# Mutations at the interface of a minibinder with MraZ

Target, the transcriptional regulator MraZ from a Chloroflexota bacterium: MPPPTAFLGEFEHSIDDKSRLAVPARFRAALEDGLVITRGLDRCLVIWDTDSWRVQAERVRTLNPWQADARRMQRHFFSGAVPAQPDKLGRVVIPQFLRAYAQLETEVVVVGLADRVEVWSKVAWERERAEAERDSAELAEHLAATPRTAD

Starting minibinder, 94 residues: SINDPNLTPAQRQKAINKQVAEELADEISNGVYRARSKTPKSDGARDAEISKRVKQMQDLVEELVDGIDADKTTEAEVAGYAKKIRDMIKELLQ

Here is the predicted structure of the unmutated complex.
Amino acid sequence: MPPPTAFLGEFEHSIDDKSRLAVPARFRAALEDGLVITRGLDRCLVIWDTDSWRVQAERVRTLNPWQADARRMQRHFFSGAVPAQPDKLGRVVIPQFLRAYAQLETEVVVVGLADRVEVWSKVAWERERAEAERDSAELAEHLAATPRTAD
Amino acid sequence: SINDPNLTPAQRQKAINKQVAEELADEISNGVYRARSKTPKSDGARDAEISKRVKQMQDLVEELVDGIDADKTTEAEVAGYAKKIRDMIKELLQ
């Protein structure tokens, strides 16, 4: 089994007039056999390779159906999931409802987050980066103080 | 991949050529991002010019990929496409 590709880095890319986004070449090998685009939790889109999609979809599918929040999450996640195949230039069409959800315009930032890729509007990413930079020490202290489930 | 020891020299060169085409697609996408970032949102004429030039560059990369896939594009021709597209990106950013 080849090792999973870790998605790393950020790439300033654009969406063209046919609503296509070029997948960064560095990510293309992991995504060329198929990918799934979903809504992210933070008004961004997430791109999953086939293996990561299977794992994440199983996690959401098995949420406790007796909890209304679980059913709401399942509807949000799966109803927005779009399988796609990059074309010969590595481009994928991003449907209008997903562009609307993430407020994507022509300028986007494609971000590798190890097990997934996120797509952000330029404006939203600039805001997110600025907030993370401002709060970085506080975030690190908070996460370090949070008990781990496997102590 | 390019480093697969089982590739023939021809297969390796084709993989290298395909990688160049992929890099050019990235460069186009990034160049358009940068050009639009410098352009006021109210400048519709500039936006339309950027879109027109993007289509021209995308058409060239598609032509390059088609030629590589058909084994009809030489190493020198790949370099020529790369230079032309990169020059167009430079002009776009001026």

Binder helix 1 lies along the target strand Glu12 to Ser14, reaching target Pro24, Ala25 and Arg28 at one end and Glu107 and Lys122 at the other. Binder helix 2 faces the target loops carrying Asp16, Lys88 and Leu89. All structures and outcomes here are computed rather than measured, and real binding may differ.

## Both helices and the rim of the site

The first step applies D26M+V65Q to the starting design. Binder Asp26, in helix 1, rests against target Pro24 and Ala25 and hydrogen-bonds to the Ala25 backbone; binder Val65, in helix 2, touches target Leu89. The predicted consequence is greatly weakened binding. The binder docks differently, with Met26 against target Pro95 and Gln65 against target Lys18. Loss of the backbone bond may be responsible, although the mutations are not separated. The starting design remains the current lead.

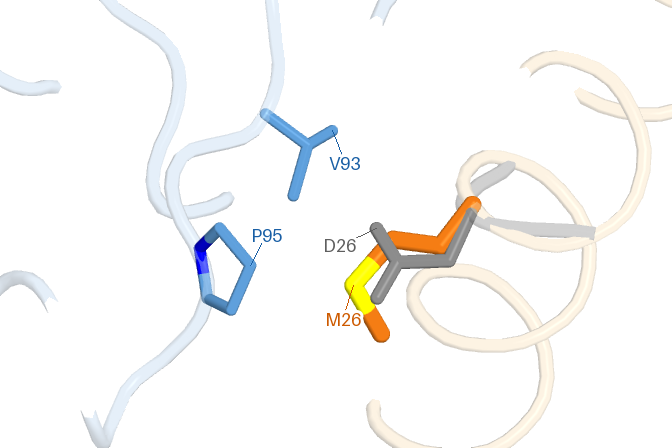
D26M near target Val93 and Pro95, with the old binder laid onto the new pose, the old side chain gray, the new one orange and target residues blue. Only one of the repeated predictions is pictured each time, with dashes for its possible hydrogen bonds; the discussion ignores those that don't recur across predictions.

E22A shortens a helix 1 glutamate that forms a salt bridge with target Arg28. There is reason to expect that it makes binding stronger, and the variant becomes the current lead. Binder Ala22 sits against target Ala25. An exposed salt bridge often contributes little, so a small, helix-favoring residue may serve better here.

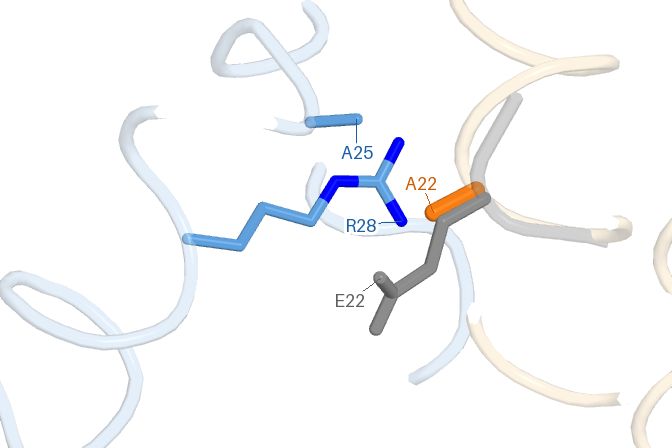
E22A beside target Ala25 and Arg28.

S37K+Q58Y replaces binder Ser37, hydrogen-bonded to target Glu107 and Lys122, and binder Gln58, hydrogen-bonded to target Asp16. The pair gives a compromised predicted affinity and is dropped. Lys37 keeps only the backbone bond to Glu107, while Tyr58 leaves Asp16 for target Leu89. The loss of side-chain hydrogen bonds at either position could explain the decline.

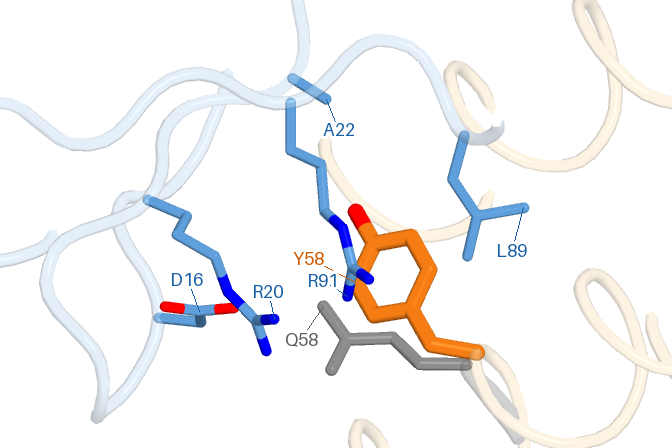
Q58Y among target Asp16, Arg20, Leu89 and Arg91.

## The surface around target Glu107

Y33F+R36M alters helix 1, where binder Tyr33 nestles among target Glu12, His13, Glu107, Val108 and Lys122, and binder Arg36 leans on Glu107. The modelled consequence is weakened binding, so the current lead stands. Both new side chains keep the same neighbors. The tyrosine hydroxyl may suit these charged surroundings, but the contacts do not show which mutation is responsible.

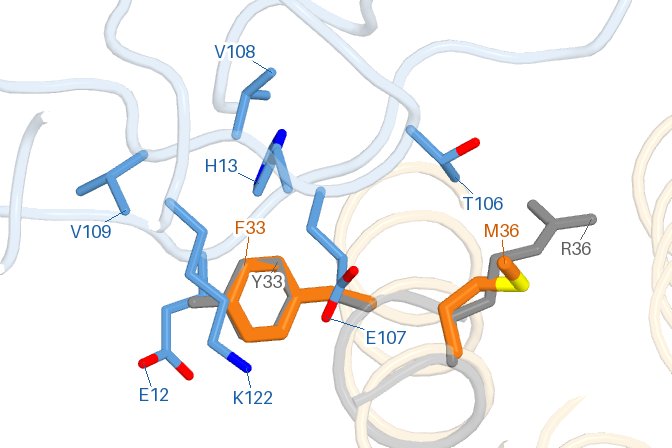
Y33F+R36M with target Glu12, His13, Glu107, Val108 and Lys122.

Y33V puts a short, branched side chain in place of the same ring. Binding is expected to be much weaker, and tyrosine is retained. Binder Val33 reaches only target His13 and Ser14. Nearby, binder Ser29 loses a backbone bond to Ser14, binder Val32 loses contact with Ser14, and binder Asn30 releases the target Glu12 backbone. The ring probably helps seat this whole stretch of helix.

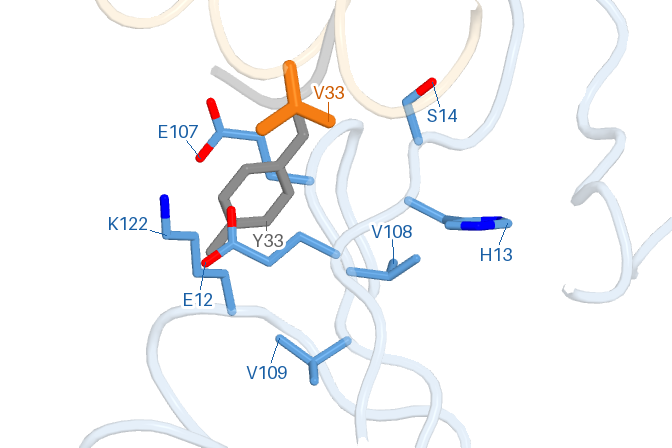
Y33V with target Glu12, His13, Ser14, Glu107 and Lys122.

R36M+V54Q changes binder Arg36, which lies against target Glu107, and Val54 in helix 2, which has no consistent target contact. Introduced together, they give an improved computed affinity and are carried forward with E22A. Met36 covers target Thr106 and Glu107, and Gln54 hydrogen-bonds to target Ser14 while touching target Asp16. Binder Ser29 also gains bonds to target His13 and Ser14. The extended polar network is a plausible cause, but neither mutation is tested alone.

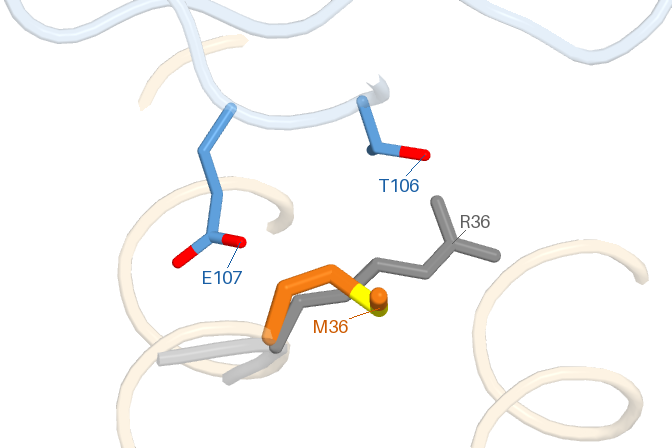
R36M beside target Thr106 and Glu107.

## Helix 1 and the amino terminus

D26P replaces the binder aspartate that contacts target Pro24 and the Ala25 backbone. The predicted consequence is severely weakened binding, and the mutation is discarded. The variant cannot be placed reliably on the target. Proline removes the carboxylate and lacks the amide hydrogen a helix needs, so it probably disturbs both the contact and helix 1.

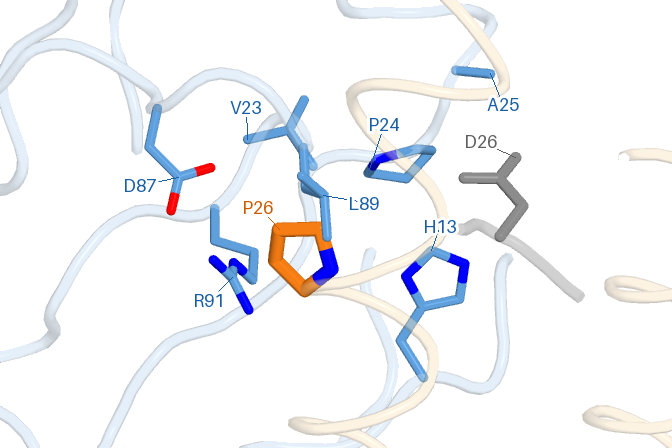
D26P, with the variant laid onto the earlier design's pose, near target Val23, Pro24 and Ala25.

S1I changes the binder's first residue, in a loop with no lasting target contact. There is reason to expect weaker binding, and serine stays. Ile1 likewise finds no stable partner. Elsewhere, binder Gln54 loses its bond to target Ser14 and binder Asp26 gains contact with target His13, but these distant changes offer no clear explanation.

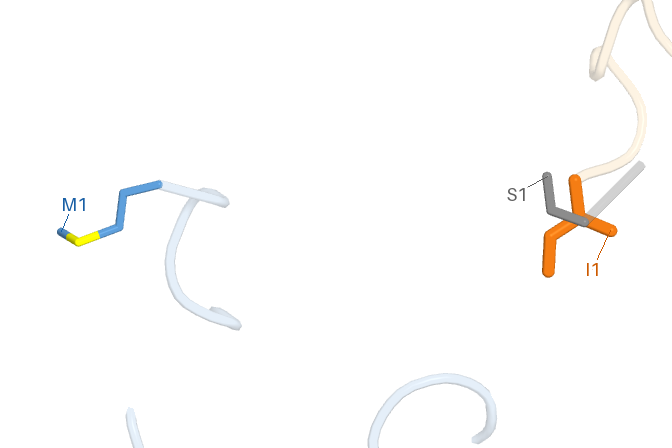
S1I with target Met1.

Y33E puts an acid where the binder's ring lies between target Glu12 and Glu107. It gives a heavily compromised predicted affinity and is not kept. Glu33 forms a salt bridge with target Lys122 but sits close to both target carboxylates, and repulsion likely outweighs the new pairing. The bonds from binder Ser37's side chain to Glu107 and from binder Gln54 to target Ser14 also disappear.

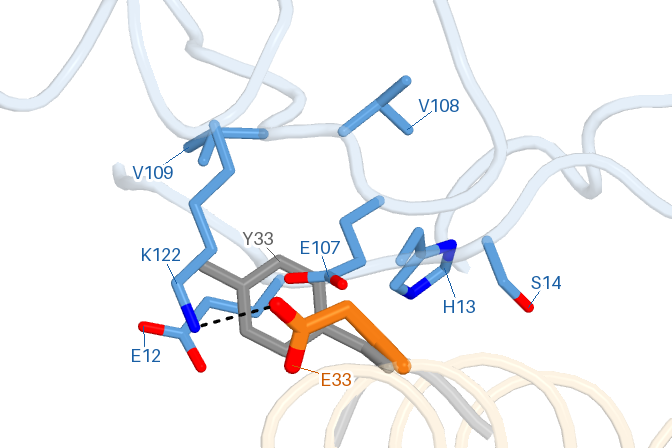
Y33E among target Glu12, His13, Glu107 and Lys122.

## Polar contacts along target Glu12 to Asp16

S37A+Q54S removes the binder hydroxyl that bonds to target Glu107 and Lys122 and shortens the glutamine that reaches target Ser14 and Asp16. The computed consequence is greatly weakened binding, leaving the current lead unchanged. Ala37 retains only its backbone bond, and Ser54 makes no persistent contact. Bonds from binder Ser29 to Ser14 and binder Gln58 to Asp16 are lost too. Thinning two polar networks probably accounts for the decline, in unknown proportions.

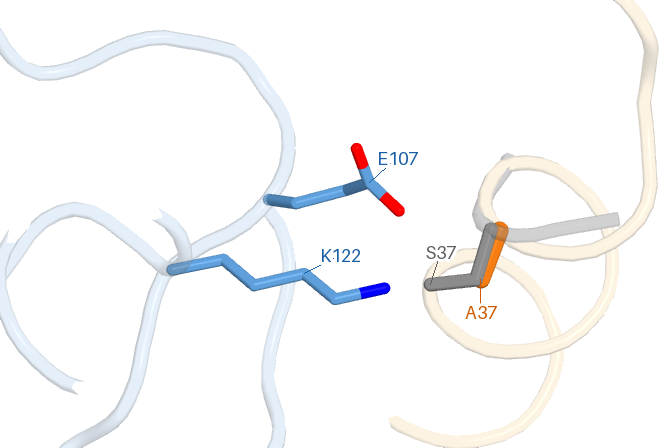
S37A beside target Glu107 and Lys122.

Q58D introduces a charge at the helix 2 position that hydrogen-bonds to target Asp16. Binding is expected to be neither appreciably stronger nor weaker, and the current lead keeps glutamine. Binder Asp58 forms a salt bridge with target Arg91 but lies near the like-charged Asp16. Binder Ser51 gains a bond to target Asp17, while binder Ser29 and Gln54 lose bonds to target His13 and Ser14, respectively. Gains and losses appear to cancel.

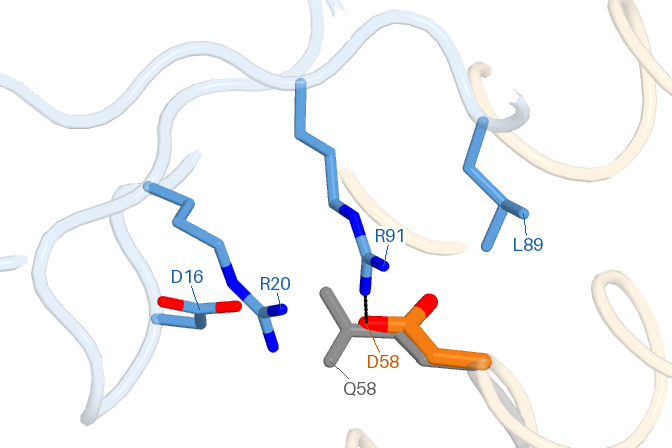
Q58D among target Asp16, Arg20, Leu89 and Arg91.

Y33R substitutes a long, positive side chain for the binder ring that spans target Glu12, His13, Glu107, Val108 and Lys122. The modelled affinity is severely compromised, and the mutation is set aside. Arg33 touches only Glu12, binder Ser29 parts from His13, and binder Val32 parts from target Ser14. Complementary charge apparently cannot replace the broad packing of an aromatic ring.

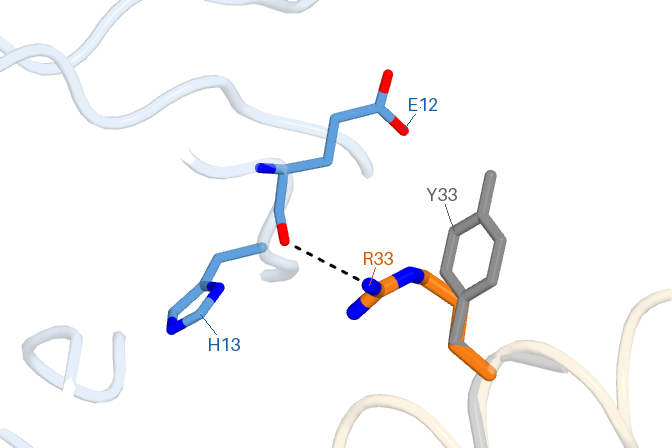
Y33R near target Glu12 and His13, with the old binder laid onto the new pose.

## The region between target Ala25 and Leu89

D26N+V65A neutralizes the binder aspartate bonded to the target Ala25 backbone and trims binder Val65, which in the current lead touches target Lys88. The predicted consequence is much weaker binding, and neither mutation is kept. The binder shifts, leaving Asn26 grazing target Arg39 and Ala65 grazing target Gln96, and contacts with target Ser14, Asp16 and Leu89 are lost. A carboxylate may hold the target backbone better than an amide does, although the smaller residue at position 65 could also contribute.

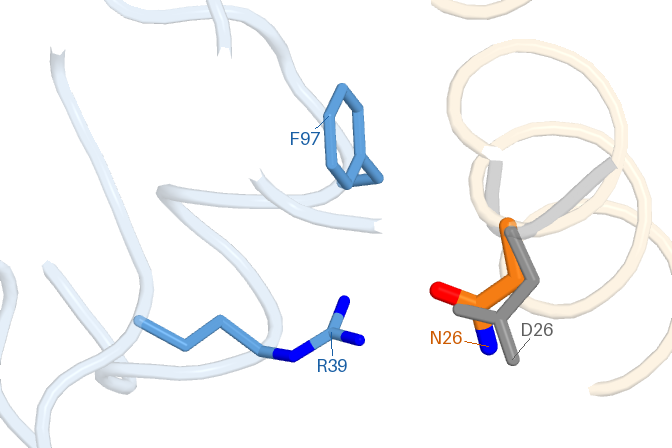
D26N near target Arg39 and Phe97, with the old binder laid onto the new pose.

Q58V makes the binder's hydrogen-bonding partner for target Asp16 short and nonpolar. There is reason to expect that it weakens binding, so glutamine remains. Val58 only brushes target Leu89 and Arg91, although binder Glu62 gains a salt bridge with Arg91. Binder Ser29 and Gln54 lose the same bonds as with Q58D, which suggests that the difference lies in valine's inability to make a polar contact of its own.

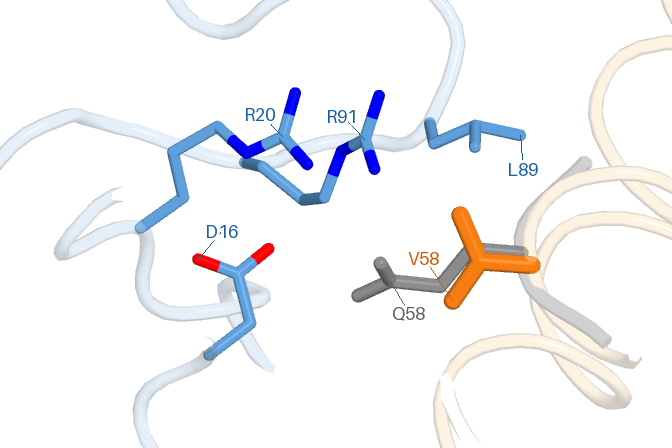
Q58V among target Asp16, Arg20, Leu89 and Arg91.

S29L enlarges a helix 1 serine that lies against target His13 and hydrogen-bonds to it and to the side chain and backbone of target Ser14. It gives a sharply compromised predicted affinity and is rejected. No dependable binding arrangement emerges. Leucine lacks the hydroxyl and is probably too bulky for this close approach of helix to strand.

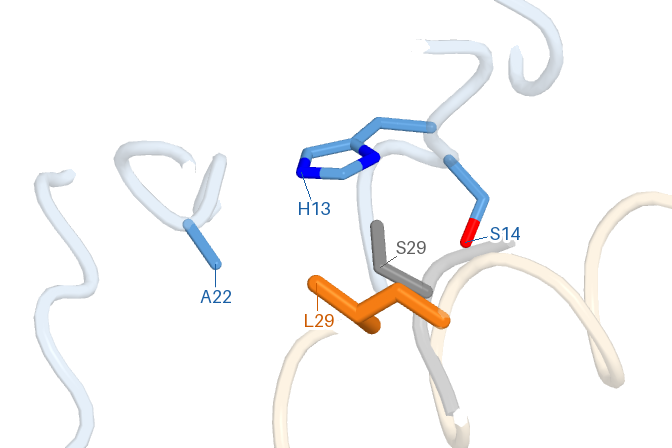
S29L with target His13, Ser14 and Ala22.

A25M lengthens the binder's own Ala25, in helix 1, which makes only glancing contact with target Arg28 and Leu89. The modelled consequence is strengthened binding, and the variant becomes the current lead. Met25 lies against target Leu89 and Arg91, and binder Val65 moves from target Lys88 to Leu89. The flexible, nonpolar side chain likely fills space that alanine leaves open.

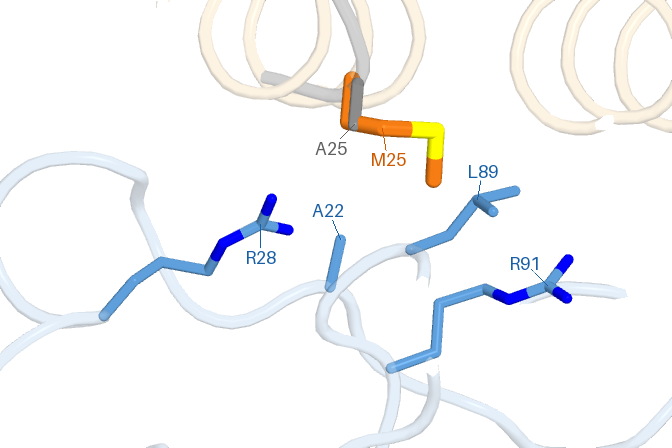
A25M among target Ala22, Arg28, Leu89 and Arg91.

## The interface as a whole

The best design of the series carries E22A+A25M+R36M+V54Q and is predicted to bind far better than the start, with a confidently modelled interface.

Its sequence: SINDPNLTPAQRQKAINKQVAAELMDEISNGVYRAMSKTPKSDGARDAEISKRQKQMQDLVEELVDGIDADKTTEAEVAGYAKKIRDMIKELLQ

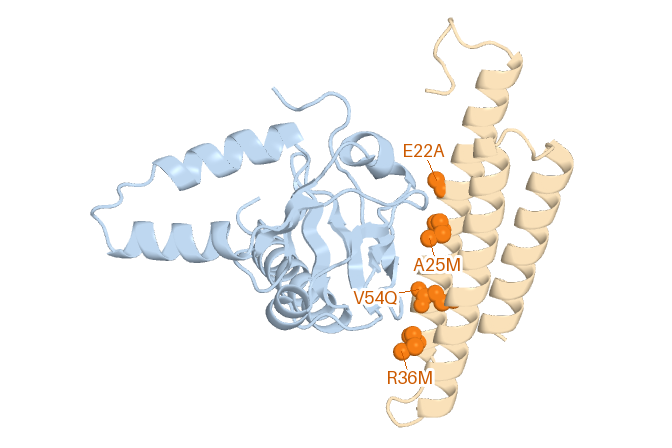
The whole final complex, with the target pale blue, the binder pale orange and the side chains that differ from the start as orange spheres.

The predictions favor a binder anchored through helix 1, with a small, hydrogen-bonding Ser29 against target His13 and Ser14, an aromatic Tyr33 between target Glu12 and Glu107, and Asp26 at the target Ala25 backbone. They also favor a small alanine at binder position 22 and a longer nonpolar residue at position 25, reaching target Leu89 and Arg91. Binder position 58 does best with a polar side chain that engages target Asp16 or Arg91. Support for binder Ser37, Met36, Gln54 and Val65 comes only from paired mutations, and that for Asp26 from pairs and a proline.

The predictions argue against bulk at binder position 29, proline at 26, valine at 58, and valine or a charged residue at 33. They also suggest judging a salt bridge by its surroundings, since on this target close packing and hydrogen bonds appear to matter more than added charge pairs.